Q: The target is General secretion pathway protein F from Cyanophyceae.

Target sequence: MATFVAQVKDRKGKTTKAKVEAMSPEQARTILRQQYAAIGPIKPAGGEINLEFLENLLNNVSVKDKAVFSRQFSVMINAGVAIVRCLGVLSEQCPNPKLKRALTGISGEVQQGTNLSEAMGKYPECFDDLYVSMVEAGETGGGFRRSSQPTFQTAGRHGPSAKPN

Starting minibinder: SKESKKERKRKLDRQIKELEKIKKKLRKKIKKLKKKLAKGGKSKKKKEEIEEELEYYLYMLRMLRILLIMFRRERRQL

Co-folded model of the target and the binder:
Amino acid sequence: MATFVAQVKDRKGKTTKAKVEAMSPEQARTILRQQYAAIGPIKPAGGEINLEFLENLLNNVSVKDKAVFSRQFSVMINAGVAIVRCLGVLSEQCPNPKLKRALTGISGEVQQGTNLSEAMGKYPECFDDLYVSMVEAGETGGGFRRSSQPTFQTAGRHGPSAKPN
Amino acid sequence: SKESKKERKRKLDRQIKELEKIKKKLRKKIKKLKKKLAKGGKSKKKKEEIEEELEYYLYMLRMLRILLIMFRRERRQL
């Protein structure tokens, strides 16, 4: 149980500060929504700061984080890099902890055989429906290569390590 | 085999069609964002946010175009 504060607006448009005790920021928002017309960002109060909550607030995935990922991923895939290697490299380079954890989790799921689009779909704060739909359409056509799958290893379509001499 | 080739053709046709649908949605989002930037009257921070969102969709479009080129090339060879 923690105390949360938010700036809230009543139906008459008056902005005020509200405190609520809740188990999570999601629960706090549910409680405040019952009383107020608009709810601003919800923060933990005072010395009851949960480190995980603060990390999530400070490390939310911005549009900039998504744009950098999208650029880097497209470059690496176009260069023929296997998806697990792409995700590994991009995870290591990612400065945003939430996106970094998502990329690591996606890489692990893909290594275990989960479709890339399915794994990405579990992180909607990182990958929107349009992005996931594009990946889904592309992966069923063979647009994303797996290092652990035998689909492209021997049929004359194997990776860059296939030097003939 | 000949049957595997026919199934691959059908799969590619379906995926190309799906990617074209997504491409239309993406172009609409990009056009809307470009209109927002052209109107002006926005703070520097808000303008930067729109430019970042535009960049996000432009790189998504780039990846989508790469997929389409690859699939159409394979389709022609079948």

A: Every structure here, and every verdict on whether binding rises, falls or holds, is computed rather than measured.

Q: Is the binder's p.Met60Lys variant predicted to gain or lose affinity compared with the starting baseline?

A: It loses a great deal, and the complex cannot be modelled reliably. Met60, in the binder's second helix, lies against target Leu130, Tyr131 and Met134, a greasy patch that probably tolerates a charge poorly.

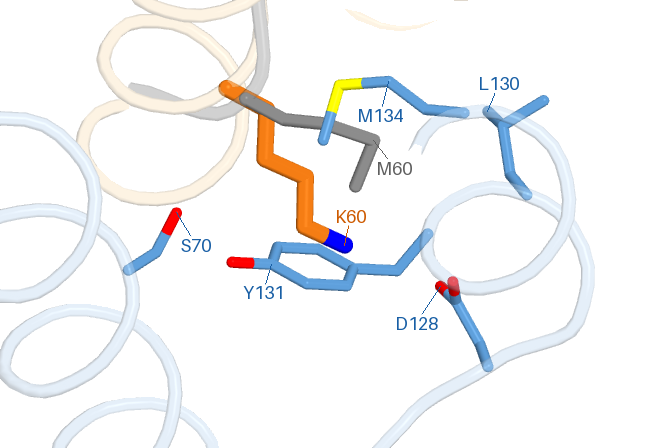
The p.Met60Lys variant overlaid on the baseline pose near target Leu130, Tyr131 and Met134, with the old side chain gray, the new orange and the target's residues blue. Dashes in these pictures mark polar contacts in a single prediction; some don't hold up in repeat predictions, and the text doesn't count them.

Q: Is predicted binding worse or better with p.Glu18Pro?

A: Worse. Glu18, in the first helix, rests on target Ala137, which proline only grazes. Binder Arg8 also loses its hydrogen bond to the backbone of target Gly141. Proline lacks a backbone NH and may distort the helix.

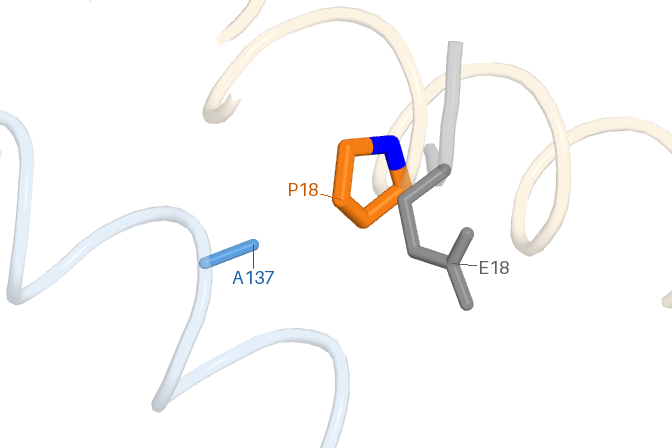
Binder p.Glu18Pro beside target Ala137.

Q: Pick the word for predicted binding with p.Glu53Lys plus p.Tyr56Trp: stronger or weaker?

A: Much weaker. In the second helix, Lys53 lets go of target Val63. Trp56 reaches that valine and keeps target Lys66 and Tyr131, but loses Ala67, Ser70 and the tyrosine's hydrogen bond to Asp128. The larger ring may fit badly, though either mutation could be responsible.

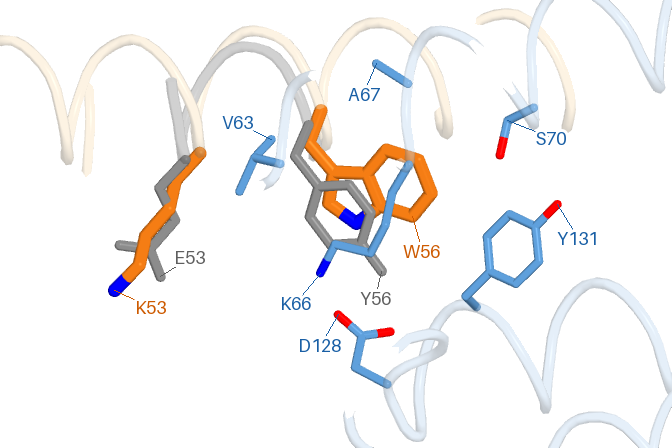
Binder p.Glu53Lys and p.Tyr56Trp with target Val63, Lys66 and Asp128.

Q: Is p.Glu52Arg with p.Leu64Lys predicted to bind less well than the baseline?

A: Yes, far weaker binding is predicted, with no dependable arrangement on the target. In the baseline's second helix, Glu52 touches target Lys64 and Leu64 touches target Met134. Arginine might repel the target's lysine, while the new lysine brings charge to a nonpolar contact.

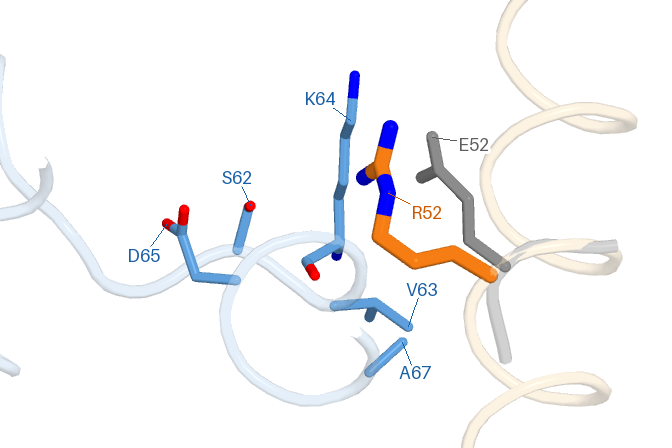
Binder p.Glu52Arg, overlaid on the baseline pose, near target Val63 and Lys64.

Q: Would ordering p.Leu64Lys alone be expected to give me a better binder?

A: No, a much worse one is predicted, again without a trustworthy placement. This mutation suffices for the damage, which suggests that target Met134 needs a hydrophobic neighbor here.

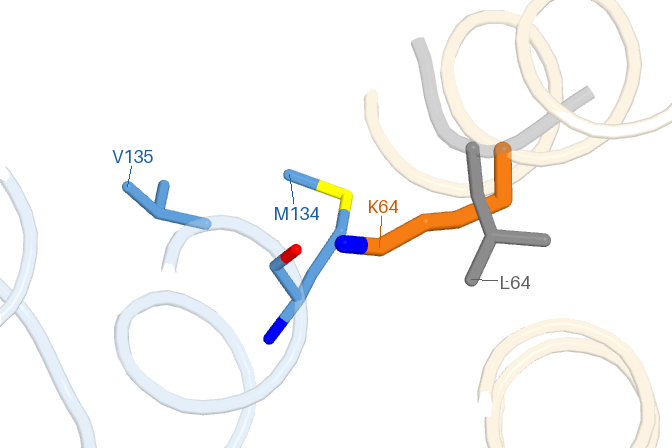
Binder p.Leu64Lys, overlaid on the baseline pose, near target Met134 and Val135.

Q: Does p.Tyr59Asp gain or lose predicted affinity?

A: Neither; it is roughly conserved. Tyr59, in the second helix, leans on target Ser70 and Arg71. Aspartate gives up the serine but forms a salt bridge with the arginine, as does binder Glu55. Those charge pairs may offset the lost packing. The baseline keeps tyrosine.

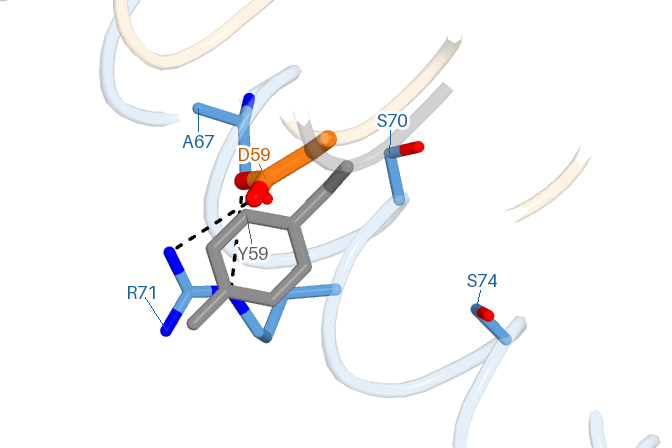
Binder p.Tyr59Asp with target Ser70 and Arg71.

Q: Is modelled binding worse or better with p.Leu19Ile and p.Tyr56Gln?

A: Far worse, and no convincing complex emerges. Leu19, in the first helix, meets target Ala137, while Tyr56 spans target Lys66, Ala67, Ser70, Asp128 and Tyr131. Losing that broad ring seems the likelier cause, but the isoleucine cannot be cleared.

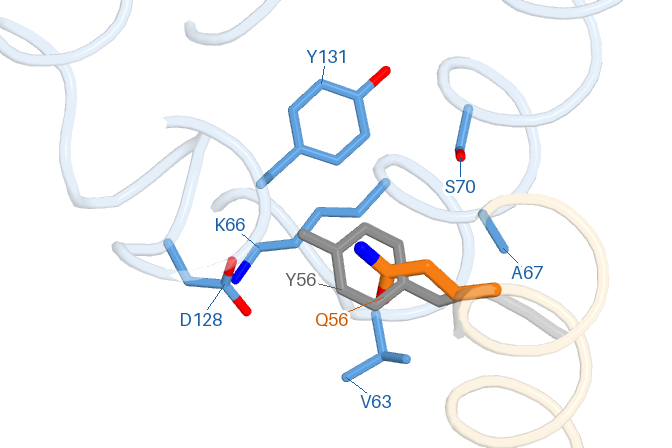
Binder p.Tyr56Gln, overlaid on the baseline pose, near target Lys66, Asp128 and Tyr131.

Q: Stronger or weaker: which describes predicted binding for p.Tyr59Phe?

A: Weaker. Phenylalanine drops only the hydroxyl and still touches target Ser70 and Arg71, so the contacts don't explain the loss. Given the aspartate result, a polar group may be useful near that arginine.

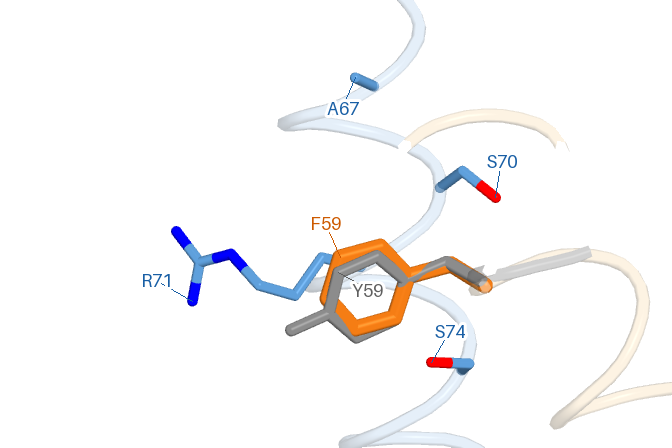
Binder p.Tyr59Phe with target Ser70 and Arg71.

Q: Is p.Leu64His expected to bind less well than the baseline?

A: Yes, much weaker binding is expected. Histidine still reaches target Met134, but binder Ile22 loses touch with target Leu130. As with lysine, a more polar side chain seems a poor substitute for leucine.

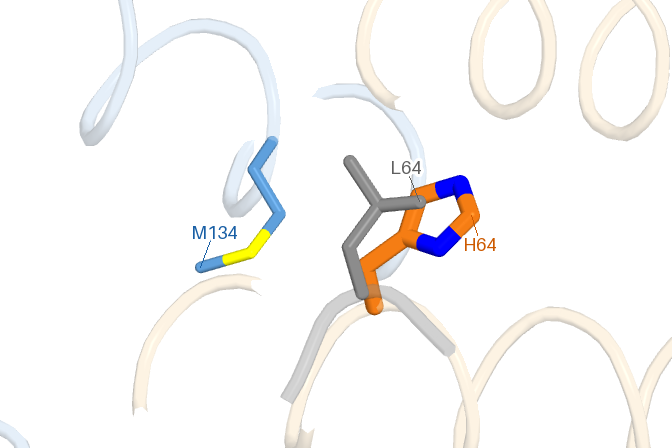
Binder p.Leu64His beside target Met134.

Q: Going by the predictions, would p.Ile22Tyr with p.Glu52Gln be a better binder to order?

A: No, it is predicted to be far worse, and its position on the target is uncertain. Ile22, in the first helix, nestles against target Leu130, Ser133 and Met134, where tyrosine may be too bulky. Glutamine also removes a negative charge beside target Lys64, so the blame cannot be assigned.

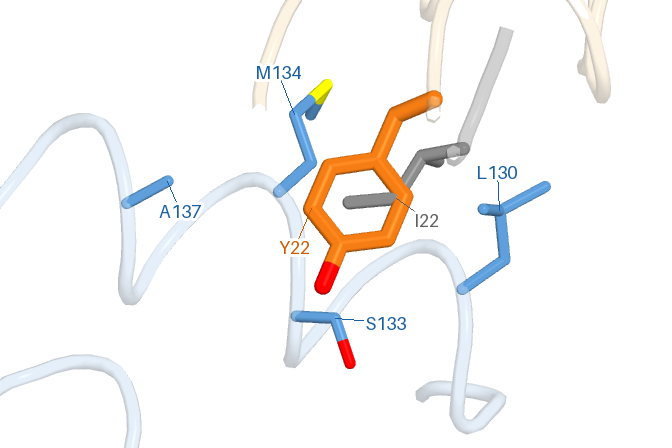
Binder p.Ile22Tyr near target Leu130, Ser133 and Met134.

Q: Explain whether p.Phe71Arg gains or loses computed affinity.

A: Neither; it stays about level. Phe71, late in the second helix, covers target Gly138, Gly141 and Gly143. Arginine instead hydrogen-bonds to the backbone of Gly138. Glycines leave backbone accessible, which may suit either a ring or a hydrogen-bond donor. The baseline is unchanged.

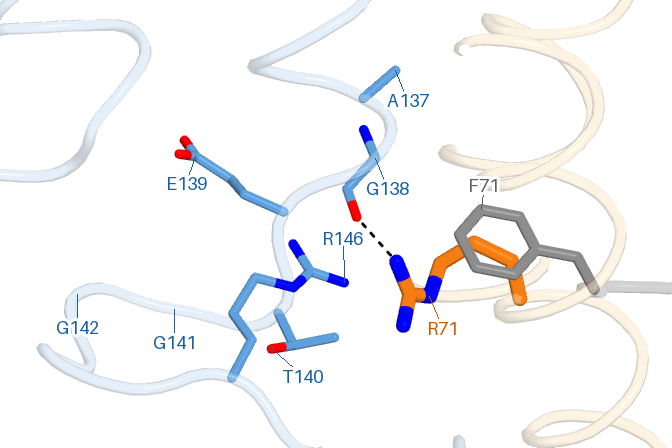
Binder p.Phe71Arg with target Gly138 and Gly141.

Q: Is binding predicted to be worse or better with p.Arg8Trp and p.Glu55Gly?

A: Neither; essentially unchanged. In the first helix, Trp8 replaces a hydrogen bond to target Gly141 with packing against it. In the second, Gly55 gives up target Ala67. Both original contacts may be dispensable, or the effects may cancel. Neither mutation is kept.

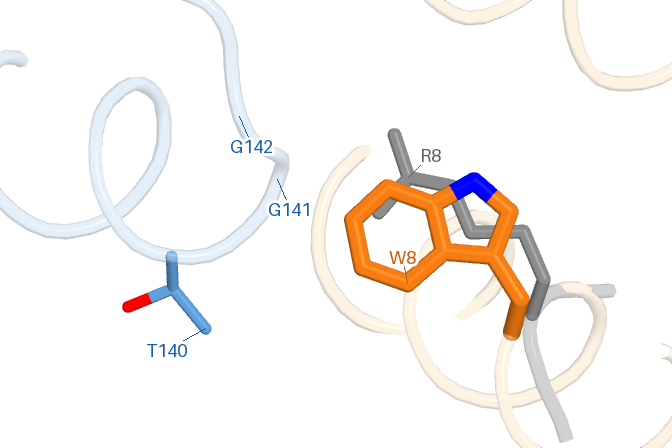
Binder p.Arg8Trp near target Thr140 and Gly141.

Q: Pick the word for modelled binding with p.Glu52Asp and p.Met60Lys: stronger or weaker?

A: Much weaker, with no reliable fit. Aspartate preserves the charge beside target Lys64, but Lys60 again faces the target's hydrophobic patch. Since that mutation does such harm alone, little can be learned about the aspartate.

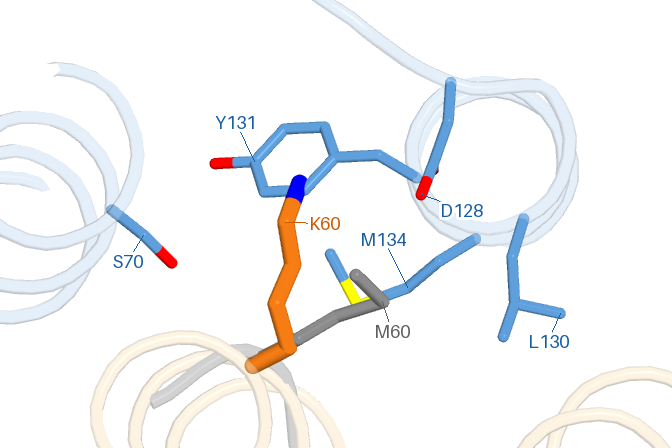
Binder p.Met60Lys, overlaid on the baseline pose, near target Leu130, Tyr131 and Met134.

Q: Would p.Ile66Met be predicted to bind less well than the baseline?

A: No; better binding is predicted, and this variant becomes the baseline. Both side chains touch target Asn78 from the second helix, and binder Leu67 loses target Phe144, so the contacts offer no clear explanation. Flexible, unbranched methionine may settle more comfortably there.

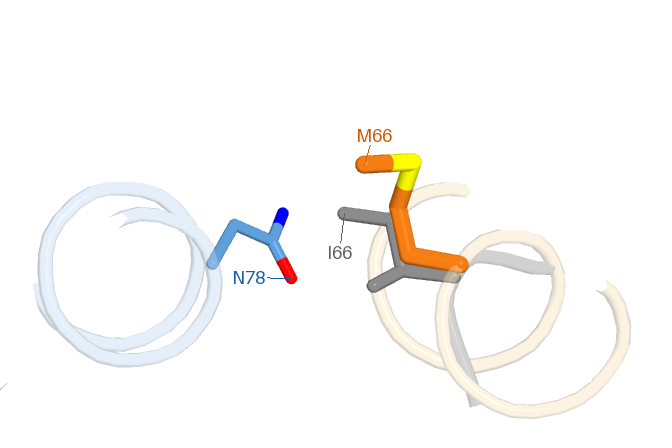
Binder p.Ile66Met beside target Asn78.

Q: Would ordering p.Tyr56Phe with p.Tyr59Thr be expected to improve on what I have now?

A: No, a worse binder is predicted. Phe56 retains most of its packing but loses hydrogen bonds with target Asp128 and Ser70. Thr59 keeps target Ser70 but not Arg71, and binder Met66 parts from target Asn78. New hydrogen bonds from binder Gln15 to target Ala137 and Thr140 apparently don't compensate. Either mutation could account for the decline.

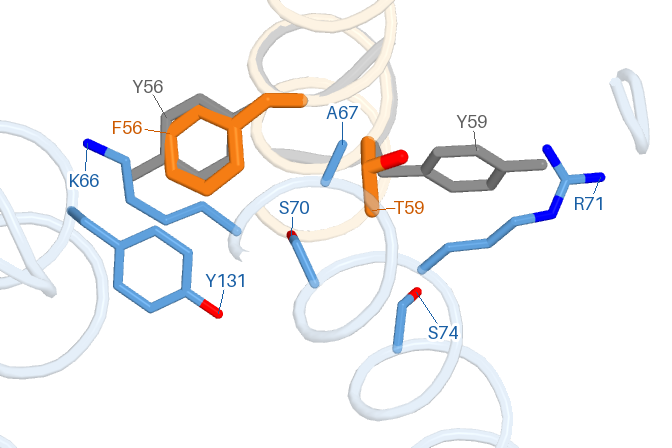
Binder p.Tyr56Phe and p.Tyr59Thr, with the old binder overlaid on the new pose, near target Ser70, Arg71 and Tyr131.

Q: Does p.Met63Trp gain or lose predicted affinity?

A: It loses predicted affinity. Met63, in the second helix, sits among target Phe73, Ser74, Met134 and Phe144. Tryptophan keeps these and adds Tyr131, but binder Ile22, Glu55 and Tyr56 each lose an interaction. The large ring may nudge its neighbors out of place.

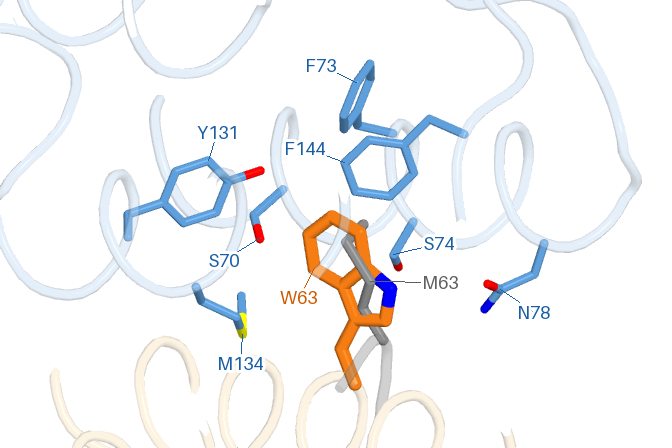
Binder p.Met63Trp among target Phe73, Tyr131, Met134 and Phe144.

Q: Is computed binding worse or better with p.Glu52His and p.Leu67Phe?

A: Better, and both are carried forward. His52 touches target Val63 and Lys64, as glutamate does in the baseline. Phe67, in the second helix, keeps target Gly138 and Gly143 and adds Met134 and Phe144. Binder Met63 trades target Phe144 for Ile77, and binder Met70 reaches target Gly143. Fuller hydrophobic packing is a plausible cause, though neither mutation is assessed alone.

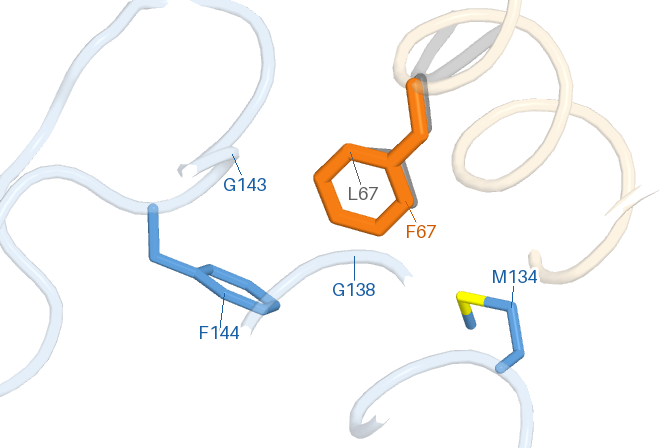
Binder p.Leu67Phe with target Met134, Gly138, Gly143 and Phe144.

Q: Which design is best overall?

A: The one combining p.Glu52His, p.Ile66Met and p.Leu67Phe. It is predicted to bind far better than the starting design, with a confidently modelled interface.

Final sequence: SKESKKERKRKLDRQIKELEKIKKKLRKKIKKLKKKLAKGGKSKKKKEEIEHELEYYLYMLRMLRMFLIMFRRERRQL

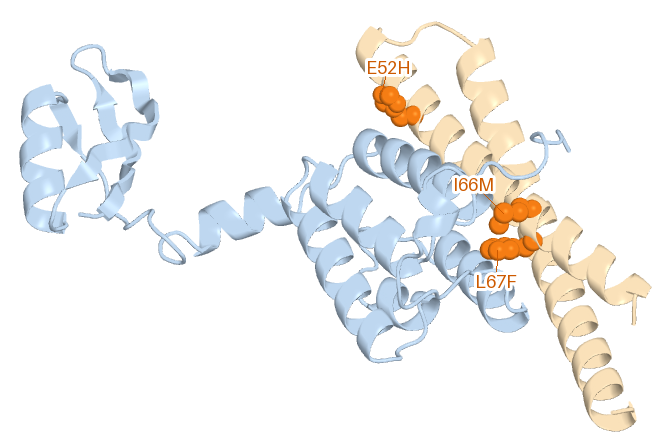
The final complex, with the target pale blue, the binder pale orange and the changed side chains as orange spheres.

Q: What does this target want from a binder?

A: The predictions favor hydrophobic cover around target Leu130, Tyr131, Met134 and Phe144, supplied by binder Ile22, Met60, Met63, Leu64 and Phe67. They also favor methionine at binder position 66, beside target Ile77 and Asn78. Binder Tyr56 seems worth keeping for its broad packing and its hydrogen bond to target Asp128, although it is only ever changed alongside another residue.

Other binder positions appear more forgiving: 59 accepts tyrosine or aspartate beside target Arg71, and 71 accepts phenylalanine or arginine against the target's glycines.

On the binder, the predictions argue most strongly against lysine at 60 and lysine or histidine at 64, and also against proline at 18, phenylalanine at 59 and tryptophan at 63.